The starting design is a 119-residue nanobody modelled against a DUF4168 domain-containing protein from Hymenobacteraceae. All structures and binding effects described here come from computation, and none has been measured in a laboratory.

Target sequence: MMNTLLKNLLICAGLLLTLAAQGQDLKNNPRLQERLLQVKLREIQKTLMLSDDKMKALTPIYKRYDNEITTIHKNRQVKGQGTNINNLTSEEADKLVVQQLDNAVKMSTVRKNYYSEFKTVLTPQQVMAMFRAEAQIRRRVMMEMRRRLENRTK

Starting nanobody: QVKLEESGGGLVQAGRSLRLSCAASEHTYSIISMGWFRQAPGKERESVAVIMGSDGIISYADSVKGRFTISRDNAKKTLYLQMNSLKPEDTAVYYCAAVYDEDILEFSWGQGTQVTVSS

Folding the sequences together gives this model.
Amino acid sequence: MMNTLLKNLLICAGLLLTLAAQGQDLKNNPRLQERLLQVKLREIQKTLMLSDDKMKALTPIYKRYDNEITTIHKNRQVKGQGTNINNLTSEEADKLVVQQLDNAVKMSTVRKNYYSEFKTVLTPQQVMAMFRAEAQIRRRVMMEMRRRLENRTK
Amino acid sequence: QVKLEESGGGLVQAGRSLRLSCAASEHTYSIISMGWFRQAPGKERESVAVIMGSDGIISYADSVKGRFTISRDNAKKTLYLQMNSLKPEDTAVYYCAAVYDEDILEFSWGQGTQVTVSS
Repeated sequence: MMNTLLKNLLICAGLLLTLAAQGQDLKNNPRLQERLLQVKLREIQKTLMLSDDKMKALTPIYKRYDNEITTIHKNRQVKGQGTNINNLTSEEADKLVVQQLDNAVKMSTVRKNYYSEFKTVLTPQQVMAMFRAEAQIRRRVMMEMRRRLENRTK
Repeated sequence: QVKLEESGGGLVQAGRSLRLSCAASEHTYSIISMGWFRQAPGKERESVAVIMGSDGIISYADSVKGRFTISRDNAKKTLYLQMNSLKPEDTAVYYCAAVYDEDILEFSWGQGTQVTVSS
């Protein structure tokens, strides 16, 4: 039994996993992965209005953070990925909800652990702005992945 | 053609106030973030106050926190900096800056306005 909020969170997670699976061979491409990281870094510098010196200091911290976050996202791929949620049994839905909640805890833990390192370069307000923009940054990254896939098919 | 024009600088006595304005003339792109930067003689340009992203999150440099207030009037496309309790250390050329929703990372800068704070 899922409420509307849990259904929406599951739908969003399923869509992200589906898009990641569609580009899985491309995700193992080192040049594409570096390109996606550079898109994220550019969007952060623009949003936070960081100087080049501050951005140079932030980049190694963000690369490690992003690697840990991305690993958690990859590990969210479970049975039922790509399946219509209305076809799930209650047992399958329960398993997906539990796994999604576990991953949310992991994500929050990573953010908490890196917050002290981010503060060596950023103000707390800049860290807040970076975290709030994360969904928009992820959307931009997914659009870049679609652009790359479209260019390869043409 | 985006132009940023600063005004409101001048010479003031320590402890007094100034209000800087920055008018954005014409632009075809959405502004993501805006801010005030300053450059004192012999120093590098530094961030003073910025308004970041669609949520409008504000960050201040530690040296101005509690004394300066940044604000934006989106209808007039104008950015403000209220500078209270001015100190001689605030003497600098103050620049308005904006970044836009486009692929190129490029700050748009104003020409700058001089603020001089005497003892």

Residues are numbered sequentially along each chain, without an antibody numbering scheme. The nanobody sits on a largely helical surface. Its S33, F37, V50, V99 and F107 surround target M49, and S33 also hydrogen-bonds to the backbone of target T47. In CDR2, M52, D55, I57 and S59 meet the target between T123 and R132. CDR3 runs along target R42, Q45 and K46, and its D101 forms a salt bridge with target R140. Each mutant is compared with the parent sequence, meaning the best design up to that point. Substitutions always refer to the nanobody.

The first mutant, D55W with L105Y, is predicted to improve binding and becomes the parent sequence. In CDR2, D55 forms a salt bridge with target R132, whereas W55 rests against target T47, R132 and A133. In CDR3, position 105 moves from target Q45 and K46 to R42. The broad indole surface may more than repay the lost charge pair, although the gain cannot be assigned to either substitution alone.

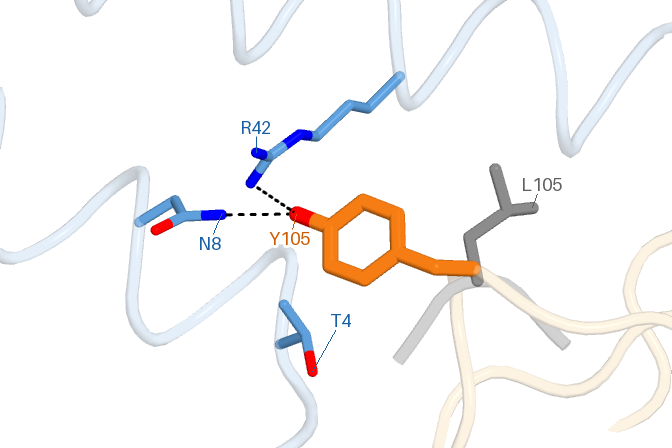
L105Y near target T4, N8 and R42, with the old binder laid onto the new pose; the old side chain is gray, the new one orange and target residues blue. These views use one predicted model apiece and draw its polar contacts as dashes; the discussion ignores those that don't recur across predictions.

With S59W, computed binding goes down. The small CDR2 serine hydrogen-bonds to target T123, while tryptophan lies against T123 and Q126 without that bond. Its bulk may be poorly suited to this polar patch, and the parent sequence keeps S59.

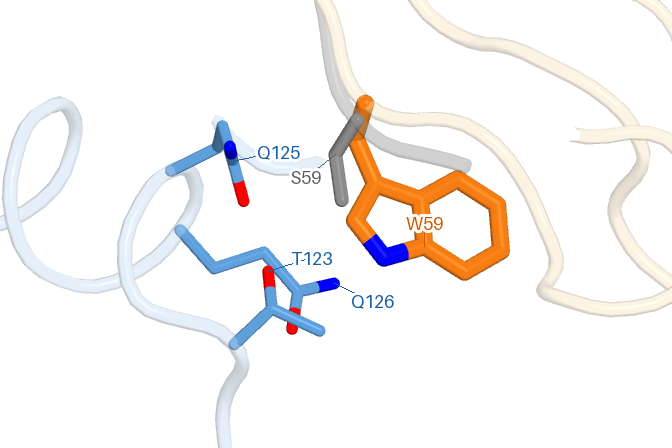
S59W beside target T123, Q125 and Q126.

A97V scores far below the parent sequence and is dropped. A97, at the base of CDR3, only grazes target M49, and the valine mutant has no reliable docked structure to inspect. A branched side chain may crowd the space around M49 or disturb the base of the loop.

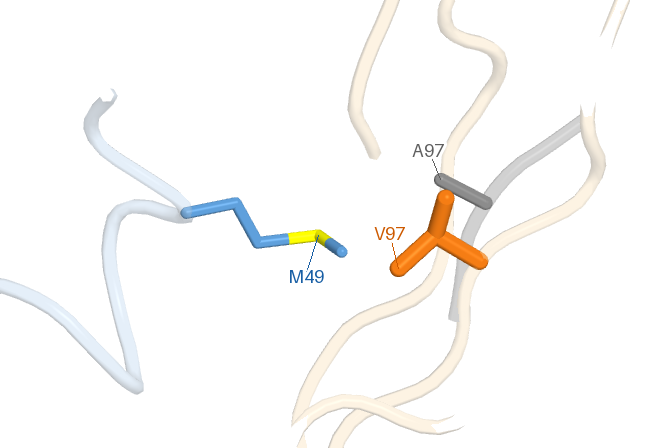
A97V near target M49.

Combining D103Y and Y105E leaves computed binding about the same, so neither is kept. D103 has no stable partner in the parent sequence, and Y103 merely brushes target N3. Position 105 trades ring contact with target R42 for a hydrogen bond to T4 and a backbone hydrogen bond to R42. These gains and losses may roughly cancel.

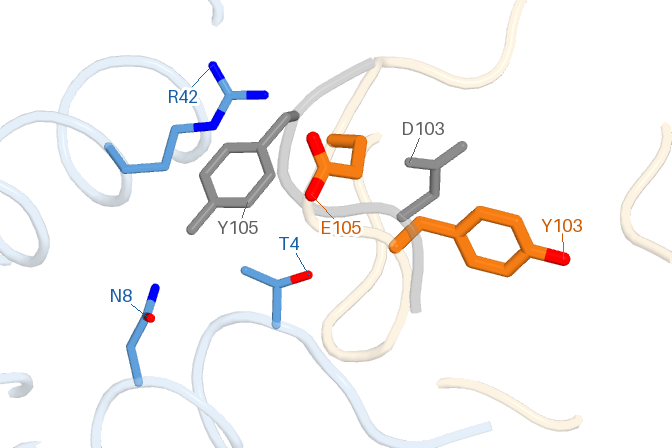
Y105E and D103Y with target T4, N8 and R42.

The pair S33P and I58F is predicted to impair binding severely and is discarded. S33 in CDR1 bonds to the backbone of target T47 and touches M49, while I58 in CDR2 hardly reaches target Q125. The mutant cannot be placed with confidence. Proline lacks the serine hydroxyl and constrains the backbone, which makes it a plausible cause, but I58F may contribute.

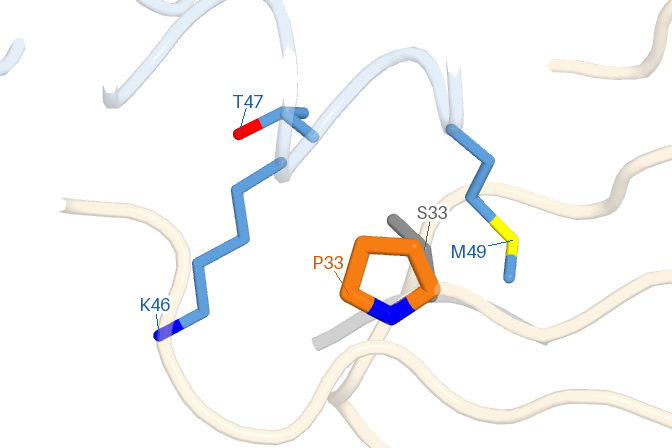
S33P laid onto the earlier design's pose, with target K46, T47 and M49.

D101Y together with Y105N scores level with the parent sequence, which is retained. In that parent, D101 makes only slight contact with target N3 and K46. Y101 adds a backbone hydrogen bond to N3 and lies against target L5 and R140, while the shorter N105 nearly loses touch with target R42. Contact gained at one CDR3 position may offset contact lost at the other.

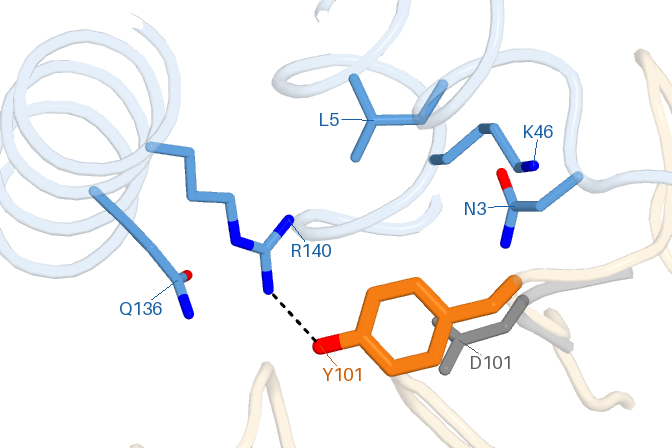
D101Y among target N3, L5, K46, Q136 and R140.

Computed binding falls sharply for V99F with Y105L, and both are set aside. In the parent sequence, V99 sits against target K46 and M49 and Y105 against target R42; the mutant yields no dependable complex. Leucine at 105 is compatible with docking in the starting design, so suspicion falls mainly on the large ring at 99, though it is not tested alone.

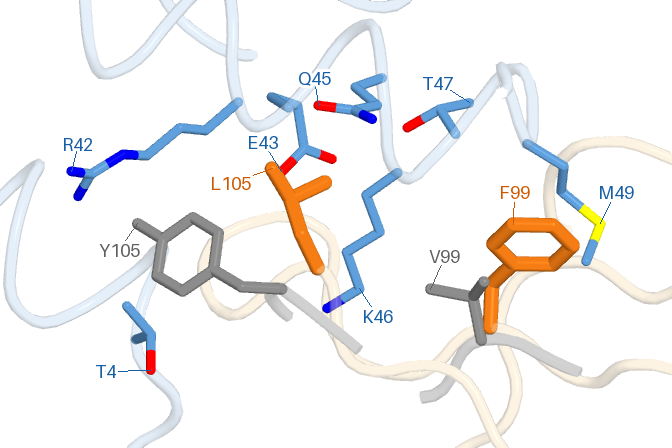
Y105L and V99F laid onto the earlier design's pose, with target residues including R42, K46 and M49.

S59Y is predicted to improve binding and is carried forward. Tyrosine gives up the serine's hydrogen bond to target T123 and lies against both T123 and Q126. Tryptophan reaches the same two residues with the opposite outcome, so the contacts alone do not explain the gain. A narrower ring with a polar tip may fit this patch more comfortably.

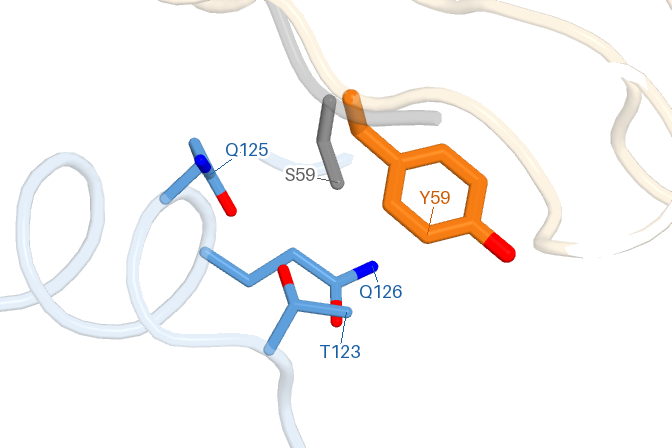
S59Y beside target T123, Q125 and Q126.

The mutant carrying Y59H and E102M scores far below this new parent sequence and is not kept. H59 still touches target T123 and Q126. In CDR3, E102 has a backbone hydrogen bond to target K46, whereas M102 pairs its backbone with that of target T4. Nanobody Y100 also loses its backbone bond to K46, while M52 gains contact with target T47. A shifted CDR3 may account for the drop, but the two substitutions cannot be separated.

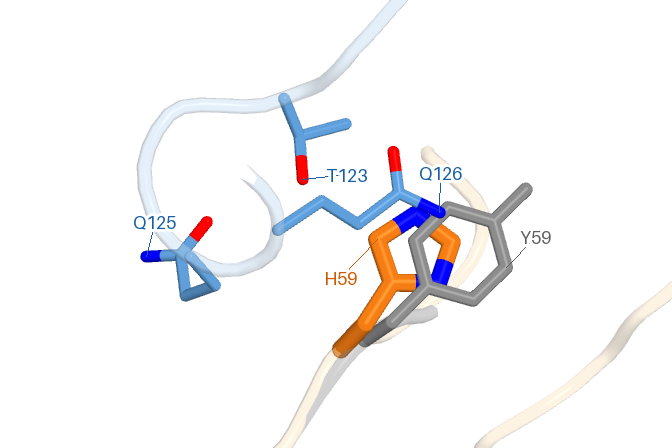
Y59H beside target T123, Q125 and Q126.

V99L alone is predicted to impair binding greatly, so valine stays. V99 touches both target K46 and M49, but leucine retains only K46. Nanobody Y100 and E102 lose their backbone bonds to K46, and D101 loses the salt bridge with target R140 that it makes in the current parent sequence. New contacts from nanobody I104, Y105 and F107 do not compensate. Together with the V99F mutant, this suggests that a side chain larger than valine fits poorly beside M49.

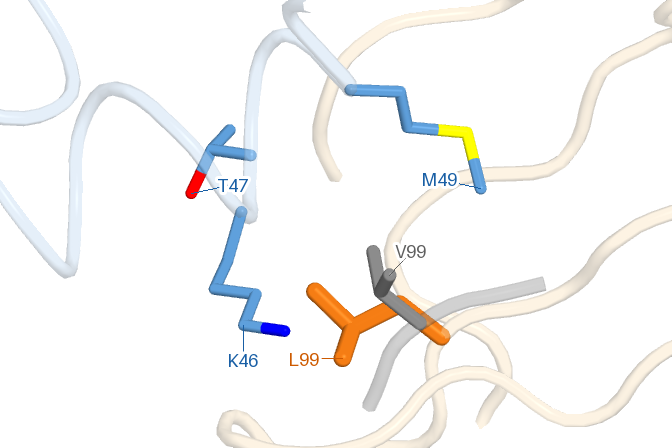
V99L with target K46, T47 and M49.

With E102K and F107Y, computed binding goes up, and the pair enters the parent sequence. The backbone hydrogen bond at 102 moves from target K46 to N3, and Y107 keeps the phenylalanine's contact with target M49 while adding K46. The rest of CDR3 adjusts: I104 meets target T4, Y105 leaves R42 for E43 and a backbone bond to K46, and Y100 releases K46. K102 forms no salt bridge, so the benefit may come from the reseated loop, with neither substitution isolated.

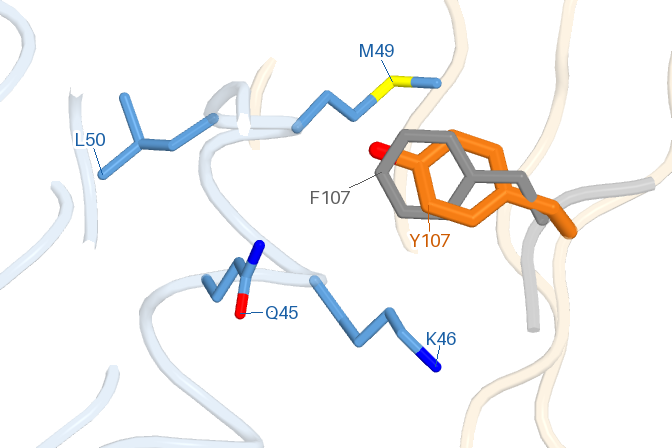
F107Y with target Q45, K46, M49 and L50.

Y59N makes little difference to predicted binding, and tyrosine is retained. Asparagine touches the same target residues, T123 and Q126, and restores a hydrogen bond to T123. Elsewhere, nanobody I32 gains target T47 and W55 gains Q136, while D101 loses its salt bridge to R140. Position 59 therefore appears not to need a ring, as a polar amide that reaches Q126 serves about as well.

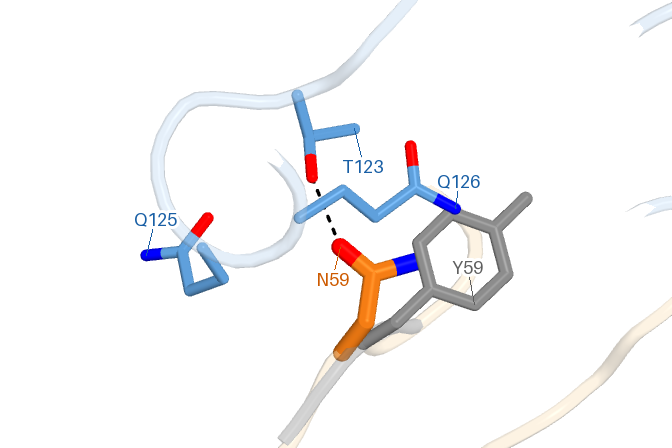
Y59N beside target T123, Q125 and Q126.

I57L with D101E scores below the parent sequence and is rejected. In CDR2, I57 covers target Q125, M128 and A129, and leucine loses Q125. The longer E101 keeps the negative charge but has no stable partner in place of target R140. Nanobody Y105 shifts from target E43 and K46 toward T4 and R42, I104 leaves T4, and W55 gains Q136. Both substitutions conserve chemistry, which suggests that side-chain shape matters at one or both sites.

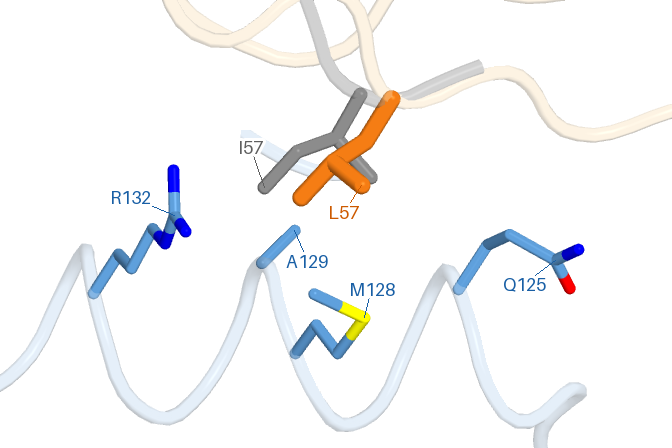
I57L with target Q125, M128, A129 and R132.

For D101N with Y107L, computed binding is essentially unchanged, and the parent sequence stands. Neutral N101 only skims target N3 and R140, and L107 has weaker contact with target K46 and M49 than tyrosine does. Nanobody Y105 loses its backbone bond to K46, while I104 gains target R42. The thinner contacts do not explain the even result, but they suggest that neither the salt bridge nor the ring at 107 is essential.

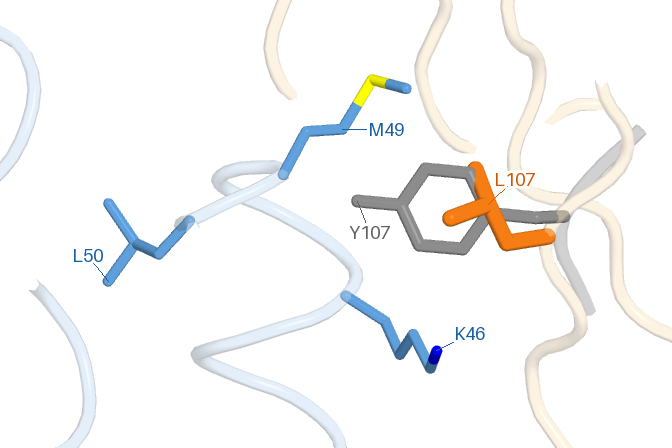
Y107L with target K46, M49 and L50.

Pairing S33A with D101N is predicted to impair binding heavily, and neither is adopted. The substitutions remove the hydroxyl that bonds to the backbone of target T47 and the charge that pairs with target R140, and no credible docked structure emerges. Because D101N is tolerated alongside Y107L, S33A is the likelier cause. The S33P mutant points the same way, although both changes at 33 come with a second substitution.

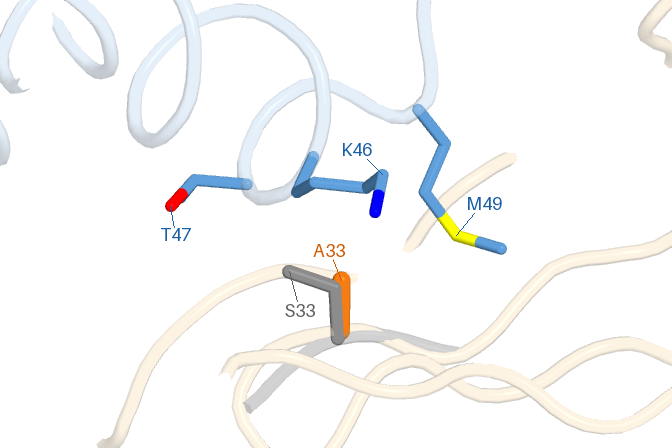
S33A laid onto the earlier design's pose, with target K46, T47 and M49.

Computed binding goes down with I32F, so isoleucine remains. The CDR1 phenylalanine presses against target T47, which I32 scarcely reaches in the parent sequence. However, nanobody I104 loses target T4, and Y105 loses both its contact with target E43 and a hydrogen bond to R140. The larger side chain may gain its local contact by displacing CDR3.

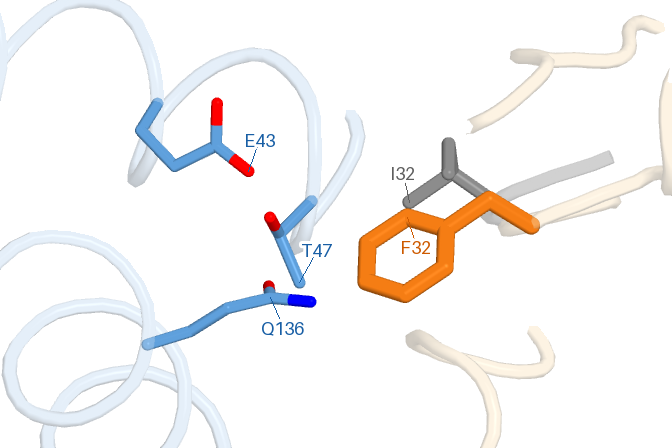
I32F with target E43, T47 and Q136.

D103Y combined with Y105F scores below the parent sequence and is not carried forward. Position 103 exchanges contact with target N3 for a backbone bond to R140, and nanobody I104 slides from target T4 to L6. F105 lies against target E43, K46 and R140, but lacks the tyrosine's hydrogen bond to R140 and its backbone bond to K46. The missing hydroxyl may matter in this charged setting, though D103Y could share the cost.

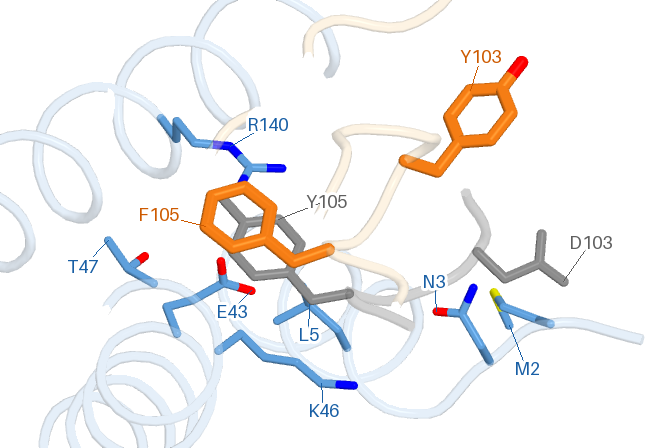
Y105F and D103Y with target residues including N3, E43, K46 and R140.

The best design overall carries D55W, S59Y, E102K, L105Y and F107Y. It scores far above the starting design, and its interface is modelled with moderate confidence.

Final nanobody: QVKLEESGGGLVQAGRSLRLSCAASEHTYSIISMGWFRQAPGKERESVAVIMGSWGIIYYADSVKGRFTISRDNAKKTLYLQMNSLKPEDTAVYYCAAVYDKDIYEYSWGQGTQVTVSS

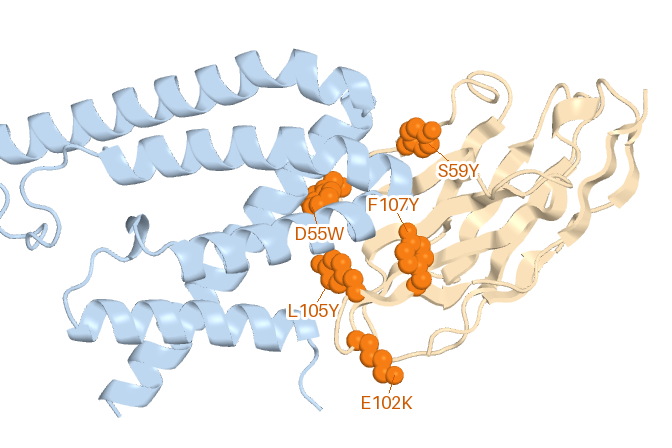
The final complex, with the target in pale blue, the nanobody in pale orange and side chains that differ from the start as orange spheres.

The predictions favor a nanobody that encloses target K46, T47 and M49 without crowding them. That means serine at 33 to bond to the T47 backbone, alanine at 97 and valine at 99, with F37, V50 and Y107 completing the surface around M49. Along target T123 to A133, they favor hydrophobic M52, W55 and I57, with tyrosine or asparagine at 59. Of these, M52 is never varied and W55 arrives only with Y105. The outer part of CDR3 is more adaptable: K102 and Y105 belong to the best arrangement, in which Y105 reaches target E43, K46 and R140, while the salt bridge from D101 appears optional. The changes to avoid are larger side chains at 97 and 99, phenylalanine at 32, tryptophan at 59 and, probably, any loss of the hydroxyl at 33.